Student: Which surface of the target does this binder cover?

Tutor: A mostly helical face of a bacterial hemerythrin-like metal-binding protein, where aromatic side chains and small alanines lie among charged residues. The binder is a 63-residue miniprotein with two helices. Every structure and outcome we discuss is a computed prediction, not a measurement.

Student: Here is the target sequence: MTGKWTEDLSVGVEEIDAQHKEVFATADALLAAVEKGGGHGEVTKVIAFLERYVENHFQMEETYMKRFHYPEYPRHKIEHTTFISDFYDLRQELDNDGVTPELTVRLANRIGDWLVDHIGQMDKALGAFLRKRL

And here is the starting binder, the current lead: MTDREFARQMAINSAVFSLGFGLFLLELASSDDPSLSEESREALRAGARIAIESFYETMRRLQ

Structure prediction before any mutation:
Amino acid sequence: MTGKWTEDLSVGVEEIDAQHKEVFATADALLAAVEKGGGHGEVTKVIAFLERYVENHFQMEETYMKRFHYPEYPRHKIEHTTFISDFYDLRQELDNDGVTPELTVRLANRIGDWLVDHIGQMDKALGAFLRKRL
Amino acid sequence: MTDREFARQMAINSAVFSLGFGLFLLELASSDDPSLSEESREALRAGARIAIESFYETMRRLQ
Repeated sequence: MTGKWTEDLSVGVEEIDAQHKEVFATADALLAAVEKGGGHGEVTKVIAFLERYVENHFQMEETYMKRFHYPEYPRHKIEHTTFISDFYDLRQELDNDGVTPELTVRLANRIGDWLVDHIGQMDKALGAFLRKRL
Repeated sequence: MTDREFARQMAINSAVFSLGFGLFLLELASSDDPSLSEESREALRAGARIAIESFYETMRRLQ
């Protein structure tokens, strides 16, 4: 089971919080599908959609950062890029070895753990910055 | 574009994406895939509910 979104994770920007909640929910859906022996096709579709969703979420945050000249944008962008690279590596592993319960659980846990850390270290600071300008 | 207009556009774009995401999950949950368990279908529906409610909450806030 991945971590869950709680009010302690709120960054104070509603659309950012909403997308964080949606990523956690998708990771939980992925774990549930794997635990009951979900089909390769449906698990693959959820993984592909989650990748596109996370990319869209990062683009939304970066659009805010660029619009308001967020001082920590370069550092924040590196964190986003690193996660996408890690996600891509796990996707390649799935493509090479097939969709296995072990690899899928690793992917879901990576996302959940990363989100908790990233929100606490980076997105709360972004949220505080944006609230002063919105 | 003003900051208010920009923020409104960002919120609308996010809400539309959330709605599309929720509808995608509902489509998967309703699929005929025999390997997809009822537990998995319920998880997909739960994710869809969150995303669709996010859309409506945003549209309400922007009223």

Binder Leu44, in helix 2, only grazes target Ala29. Would the p.Leu44Phe candidate outcompete the current lead for the target?

Tutor: No, it is predicted to lose. No reliable binding arrangement emerges, so I can only infer that the ring is too bulky there.

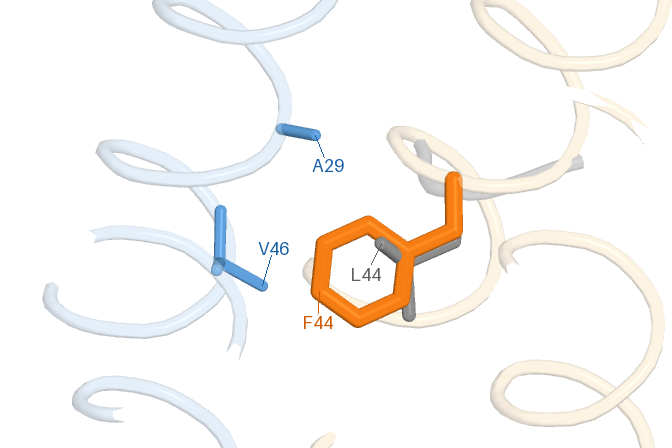
The p.Leu44Phe edit overlaid on the earlier pose, with the old side chain gray, the new one orange, and target Ala29 and Val46 blue. These views use one predicted model apiece and draw its polar contacts as dashes; the description keeps to bonds found in a majority of the models.

Student: Binder Ile50, also in helix 2, brushes target Lys21, Glu22 and Ala25. Is p.Ile50His good or bad for binding?

Tutor: Bad, according to the prediction, and the binder's placement becomes uncertain. Perhaps a polar ring suits this spot less than an aliphatic side chain does.

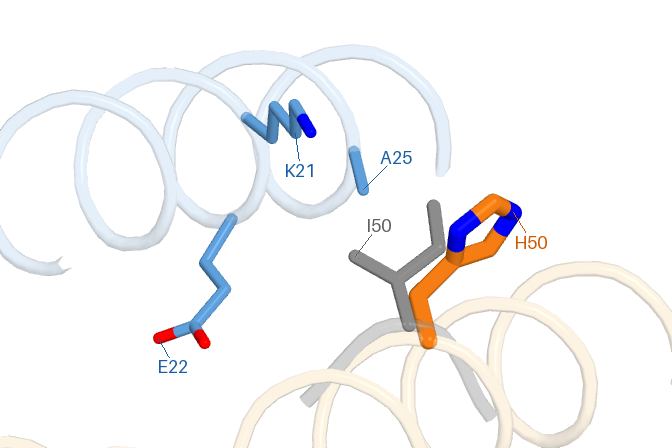
The p.Ile50His edit overlaid on the earlier pose, near target Lys21, Glu22 and Ala25.

Student: Binder Ala51 rests against target Glu22, while Leu44 skims target Ala29. Would p.Leu44Ala/p.Ala51Tyr make the binder better?

Tutor: Probably not; it looks worse, with no dependable modelled pose. Tyrosine may crowd the interface, or trimming leucine may loosen the binder's packing; the effects can't be separated.

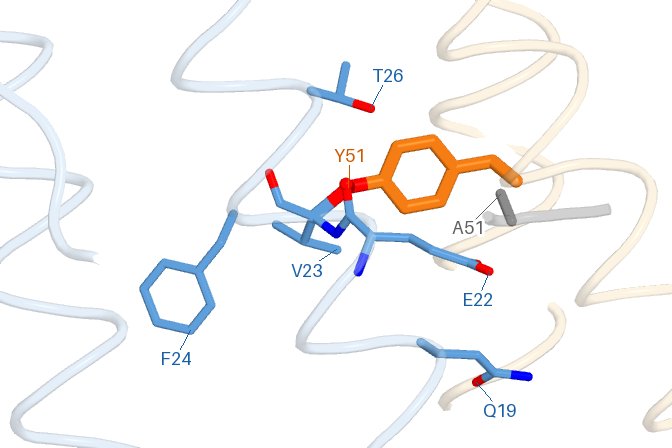
The p.Ala51Tyr edit with target Gln19, Glu22 and Thr26.

Student: Binder Phe17, in helix 1, lies against target Tyr53 and Asn56, and loop residue Leu36 against target Glu42. With Leu44 changed again, is p.Phe17Gln/p.Leu36Met/p.Leu44Phe bad news for binding?

Tutor: Yes, the prediction is bad news, and the pose is unresolved. Since p.Leu44Phe loses alone, it could suffice to explain this.

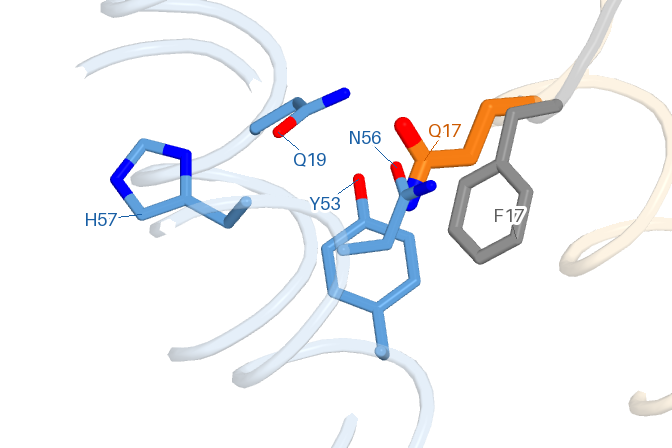
The p.Phe17Gln edit overlaid on the earlier pose, near target Tyr53 and Asn56.

Student: Binder Met10, in helix 1, nestles among target Met60, Thr63 and Tyr64. Does binding survive p.Met10Thr intact?

Tutor: No, it is expected to weaken, and no clear pose remains. Short, polar threonine probably cannot fill the largely nonpolar patch that flexible methionine reaches.

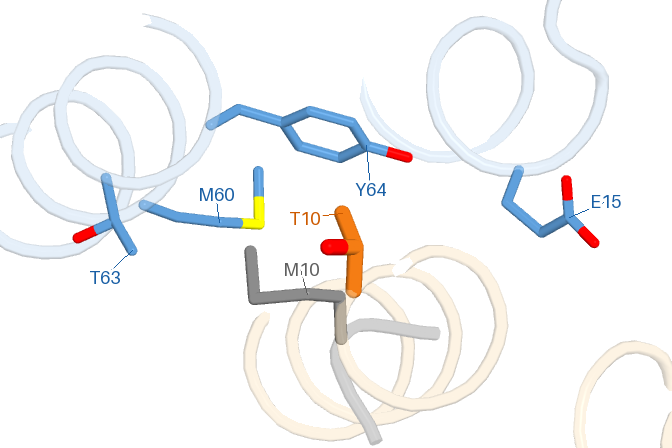
The p.Met10Thr edit with target Met60, Thr63 and Tyr64.

Student: With p.Phe17Gln alone, removing the ring beside target Tyr53 and Asn56, does the binder become less sticky?

Tutor: No, it is modelled as about equally sticky, so the current lead stays. Gln17 only brushes target Gln19, Tyr53 and Asn56, but binder Ser40 and Leu44 settle against target Ala32 and Ala29, respectively, which may compensate.

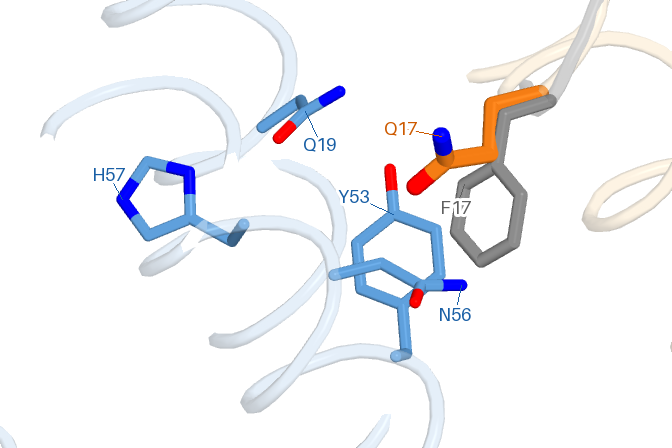
The p.Phe17Gln edit with target Gln19, Tyr53 and Asn56.

Student: At that same site, would p.Phe17Trp outcompete the current lead?

Tutor: Yes, the prediction says it would, and it becomes the current lead. Trp17 keeps the packing on target Tyr53 and Asn56 and adds a hydrogen bond to Asn56. A broad ring with its own donor likely suits this partly polar patch. Elsewhere, binder Leu44 closes onto target Ala29, while binder Glu39 loses its salt bridge to target Lys36.

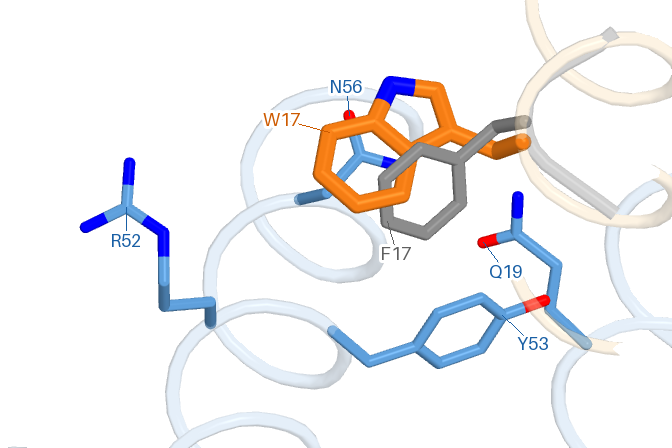
The p.Phe17Trp edit with target Tyr53 and Asn56.

Student: Binder Thr2, near the chain's start, grazes target Arg67. Ser40, in helix 2, hydrogen-bonds to the backbone of target Ala32, and Trp17 to target Asn56. Good or bad for binding: p.Thr2Ser/p.Trp17Phe/p.Ser40Ala?

Tutor: Very bad, as computed, with no trustworthy pose. Giving up tryptophan plausibly contributes, but I can't divide the blame among three edits.

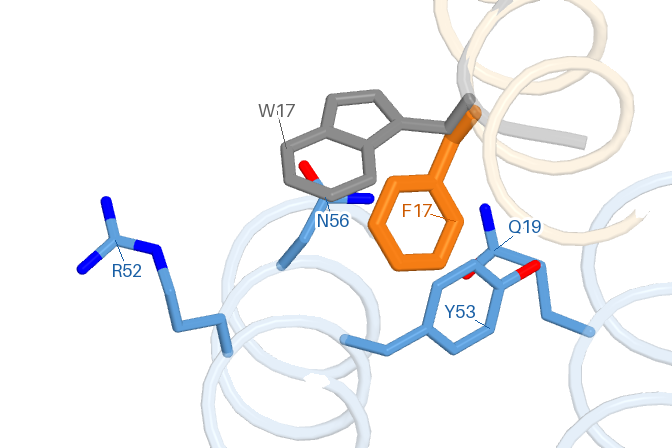
The p.Trp17Phe edit overlaid on the earlier pose, near target Tyr53 and Asn56.

Student: Now that binder Leu44 sits against target Ala29, would p.Leu44Phe make the binder better?

Tutor: Probably not; it looks far worse in the prediction. Again the binder has no settled placement, consistent with too little room for a rigid ring.

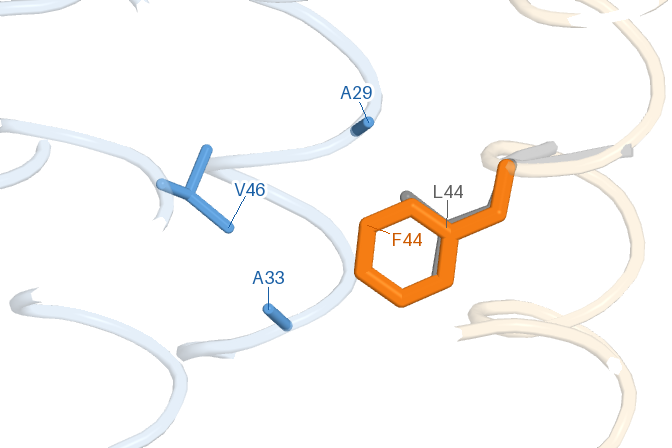
The p.Leu44Phe edit overlaid on the earlier pose, near target Ala29, Ala33 and Val46.

Student: In helix 1, binder Phe21 contacts target Glu22, Thr26 and Phe49, and binder Phe24 contacts target Lys45, Val46 and Phe49. Is p.Phe21Ile/p.Phe24Ser bad news?

Tutor: Yes, very bad news for predicted binding, and the pose is uncertain. Removing both rings probably strips much of the nonpolar cover from target Phe49, though either edit could dominate.

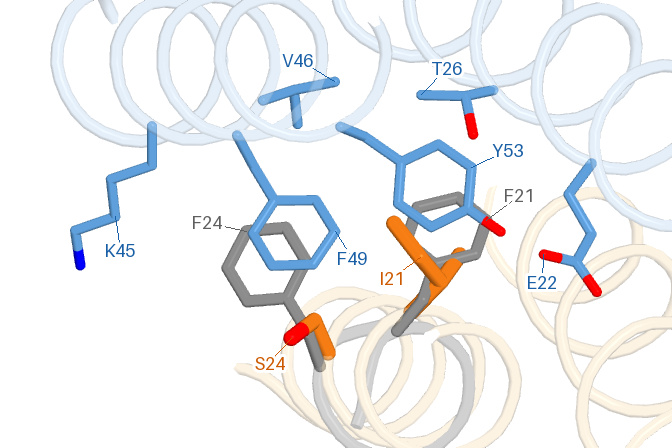
The p.Phe21Ile/p.Phe24Ser edits overlaid on the earlier pose, near target Glu22, Val46 and Phe49.

Student: Binder Phe6, in helix 1, sits among target Thr63, Tyr64, Arg67 and Phe68. Binder Arg61, in helix 2, forms salt bridges with target Glu14 and Glu15. Does binding survive p.Phe6Leu/p.Arg61Trp intact?

Tutor: No, modelled binding weakens sharply, leaving no reliable contacts to inspect. Lost aromatic packing, lost charge pairing or both could be responsible.

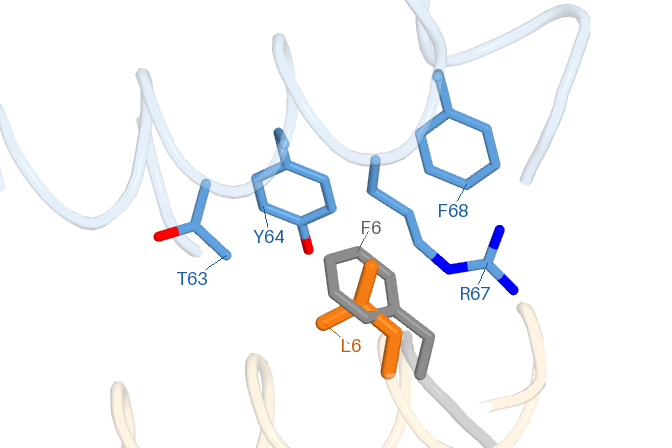
The p.Phe6Leu edit overlaid on the earlier pose, near target Thr63, Tyr64, Arg67 and Phe68.

Student: Binder Leu28, late in helix 1, leans on target Glu42. With p.Leu28Val, does the binder become less sticky?

Tutor: No, it is predicted to become much stickier, and this is now the current lead. Val28 meets target Val46, a good nonpolar match. Binder Ser31 now touches target Glu42, and binder Asp33 trades a close like-charge encounter with Glu42 for a hydrogen bond to its backbone. The shorter side chain may let this end seat better.

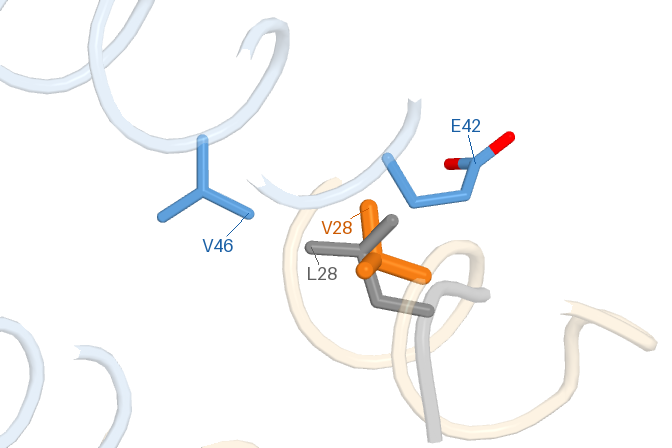
The p.Leu28Val edit with target Glu42 and Val46.

Student: Take that binder loop residue, Ser31, against target Glu42. Would p.Ser31Tyr outcompete the current lead?

Tutor: No, it is expected to lose heavily. Without a credible pose, my guess is that tyrosine is too large where the loop approaches the target.

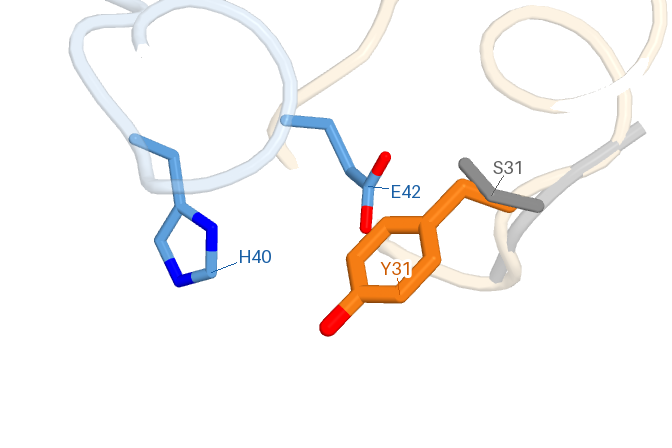
The p.Ser31Tyr edit overlaid on the earlier pose, near target His40 and Glu42.

Student: Binder Ser40 now hydrogen-bonds to the backbone of target Ala29 and touches Ala32 and Ala33. Changing it together with Ser31, is p.Ser31Ala/p.Ser40Ala good or bad?

Tutor: Good, by prediction, and both edits enter the current lead. Ala31 still touches target Glu42, Ala40 rests on target Ala33, and binder Leu25 reaches target Val46. Binder Asp33 loses its hydrogen bond and again approaches the charge of Glu42. Snug nonpolar packing may outweigh that cost, though neither alanine earns separate credit.

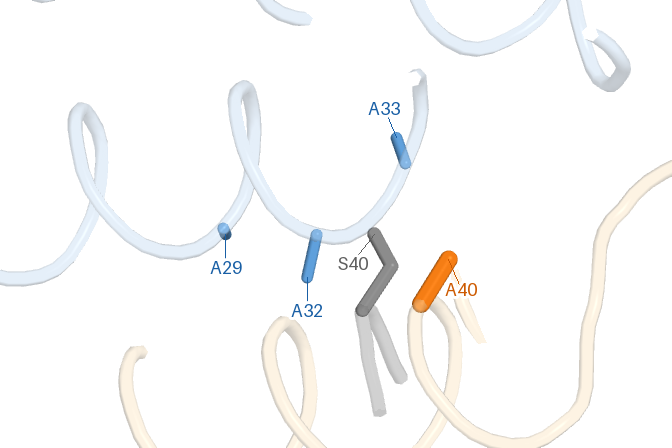
The p.Ser40Ala edit with target Ala29, Ala32 and Ala33.

Student: Binder Ala51 still lies against target Glu22. Would p.Ala51Pro make the binder better?

Tutor: Probably not; predicted binding looks unchanged, so the current lead stays. Pro51 keeps that contact, while the binder loop gains hydrogen bonds at Ser37 and loses one at Ser35. Proline often disrupts helices, but seems tolerated here.

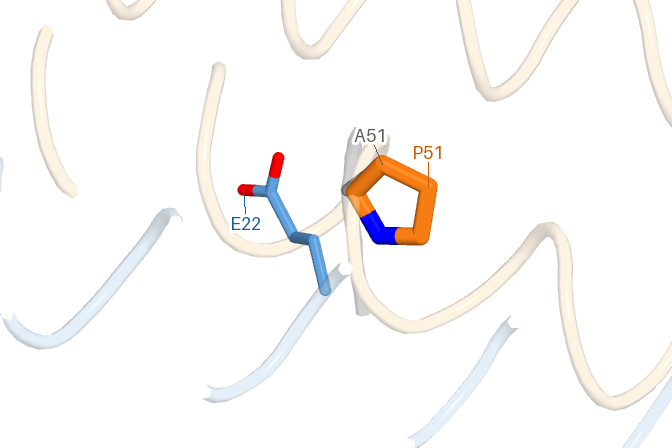
The p.Ala51Pro edit with target Glu22.

Student: Binder Asp3, in helix 1, forms a salt bridge with target Arg67 and touches Phe68. Binder Ile50 now presses on target Lys21 and Glu22. Is p.Asp3Asn/p.Ile50Tyr bad news?

Tutor: Yes, bad news for computed binding. Asn3 hydrogen-bonds to target Arg67 and the backbone of Arg133, and Tyr50 adds contact with target Ala25. Those gains may not repay the lost salt bridge, or position 50 may dislike rings, as histidine suggests.

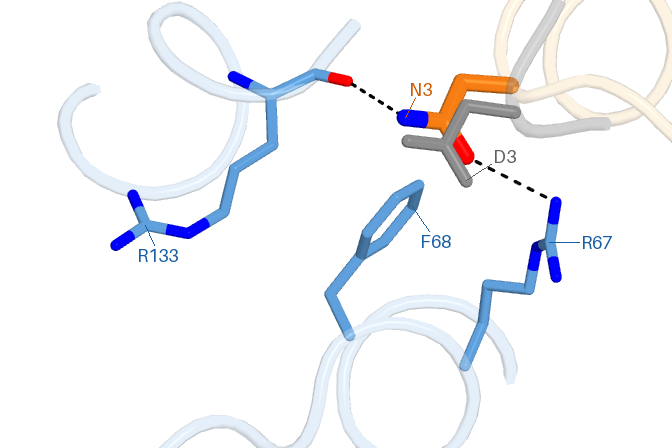
The p.Asp3Asn edit with target Arg67, Phe68 and Arg133.

Student: Binder Phe21 now touches target Glu22, Thr26, Phe49 and Tyr53, while binder Ile50 and Ala51 both meet Glu22. Does binding survive p.Phe21Leu/p.Ile50Val/p.Ala51Pro intact?

Tutor: Yes, and it is predicted to improve, so all three join the current lead. Leu21 retains target Phe49 and Tyr53, Val50 meets target Glu22 and Ala25, and Pro51 stays on Glu22. Less bulk around that glutamate may help. Proline alone looks neutral, which points toward the other edits or the combination.

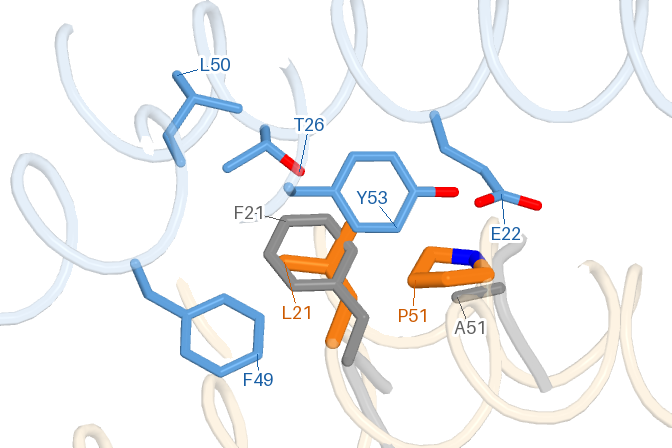
The p.Phe21Leu/p.Ala51Pro edits with target Glu22, Thr26, Phe49 and Tyr53.

Student: Binder Asn13, in helix 1, has no consistent contact with the target. With p.Asn13Tyr, does the binder become less sticky?

Tutor: Yes, far less sticky in the prediction. Tyr13 hydrogen-bonds to target Gln19 and touches Met60, but the binder shifts, losing its Ser14 hydrogen bond to Gln19 and some loop contacts. The large ring probably makes room for itself at the expense of the wider fit.

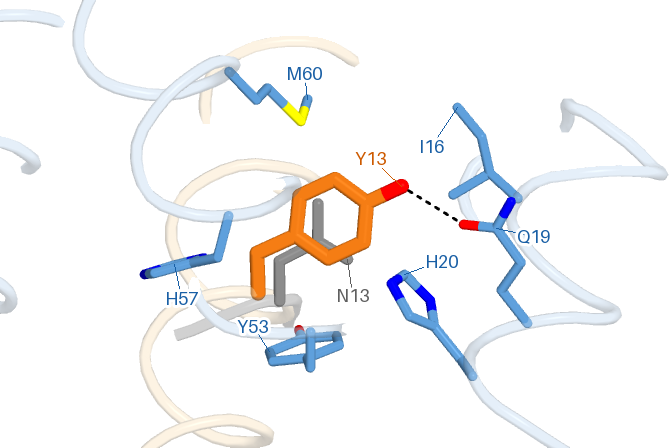
The p.Asn13Tyr edit, with the old binder overlaid on the new pose, near target Gln19 and Met60.

Student: Which design comes out best overall?

Tutor: The one carrying p.Phe17Trp/p.Phe21Leu/p.Leu28Val/p.Ser31Ala/p.Ser40Ala/p.Ile50Val/p.Ala51Pro. It has a confidently modelled interface and is predicted to bind far better than the starting binder.

Its sequence is: MTDREFARQMAINSAVWSLGLGLFLLEVASADDPSLSEEAREALRAGARVPIESFYETMRRLQ

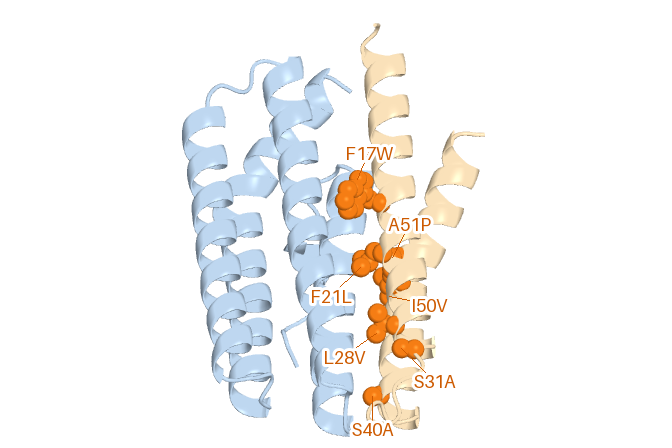
The whole final complex, with the target pale blue, the binder pale orange, and side chains that differ from the start as orange spheres.

Student: So what does this target want from a binder?

Tutor: The predictions favor a nonpolar stripe along binder helix 1: Phe6 and a long Met10 against target Tyr64, Trp17 packing and hydrogen-bonding at target Asn56, Leu21 and Phe24 over target Phe49, and a compact Val28 at target Val46. Single edits give the clearest support at positions 10, 17 and 28.

They also favor keeping the polar partners, though none is tested alone: binder Asp3 with target Arg67, binder Arg61 with target Glu14 and Glu15, binder Ser14 with target Gln19, and binder Ser18 and Ser54 with target Glu22.

Elsewhere on the binder they favor modest side chains, with alanine at 31 and 40, leucine at 44 and valine at 50. They disfavor shortening Met10 to threonine, removing the rings at 21 and 24 together, and adding rings at 13, 31, 44 or 50, even where a ring makes new contacts.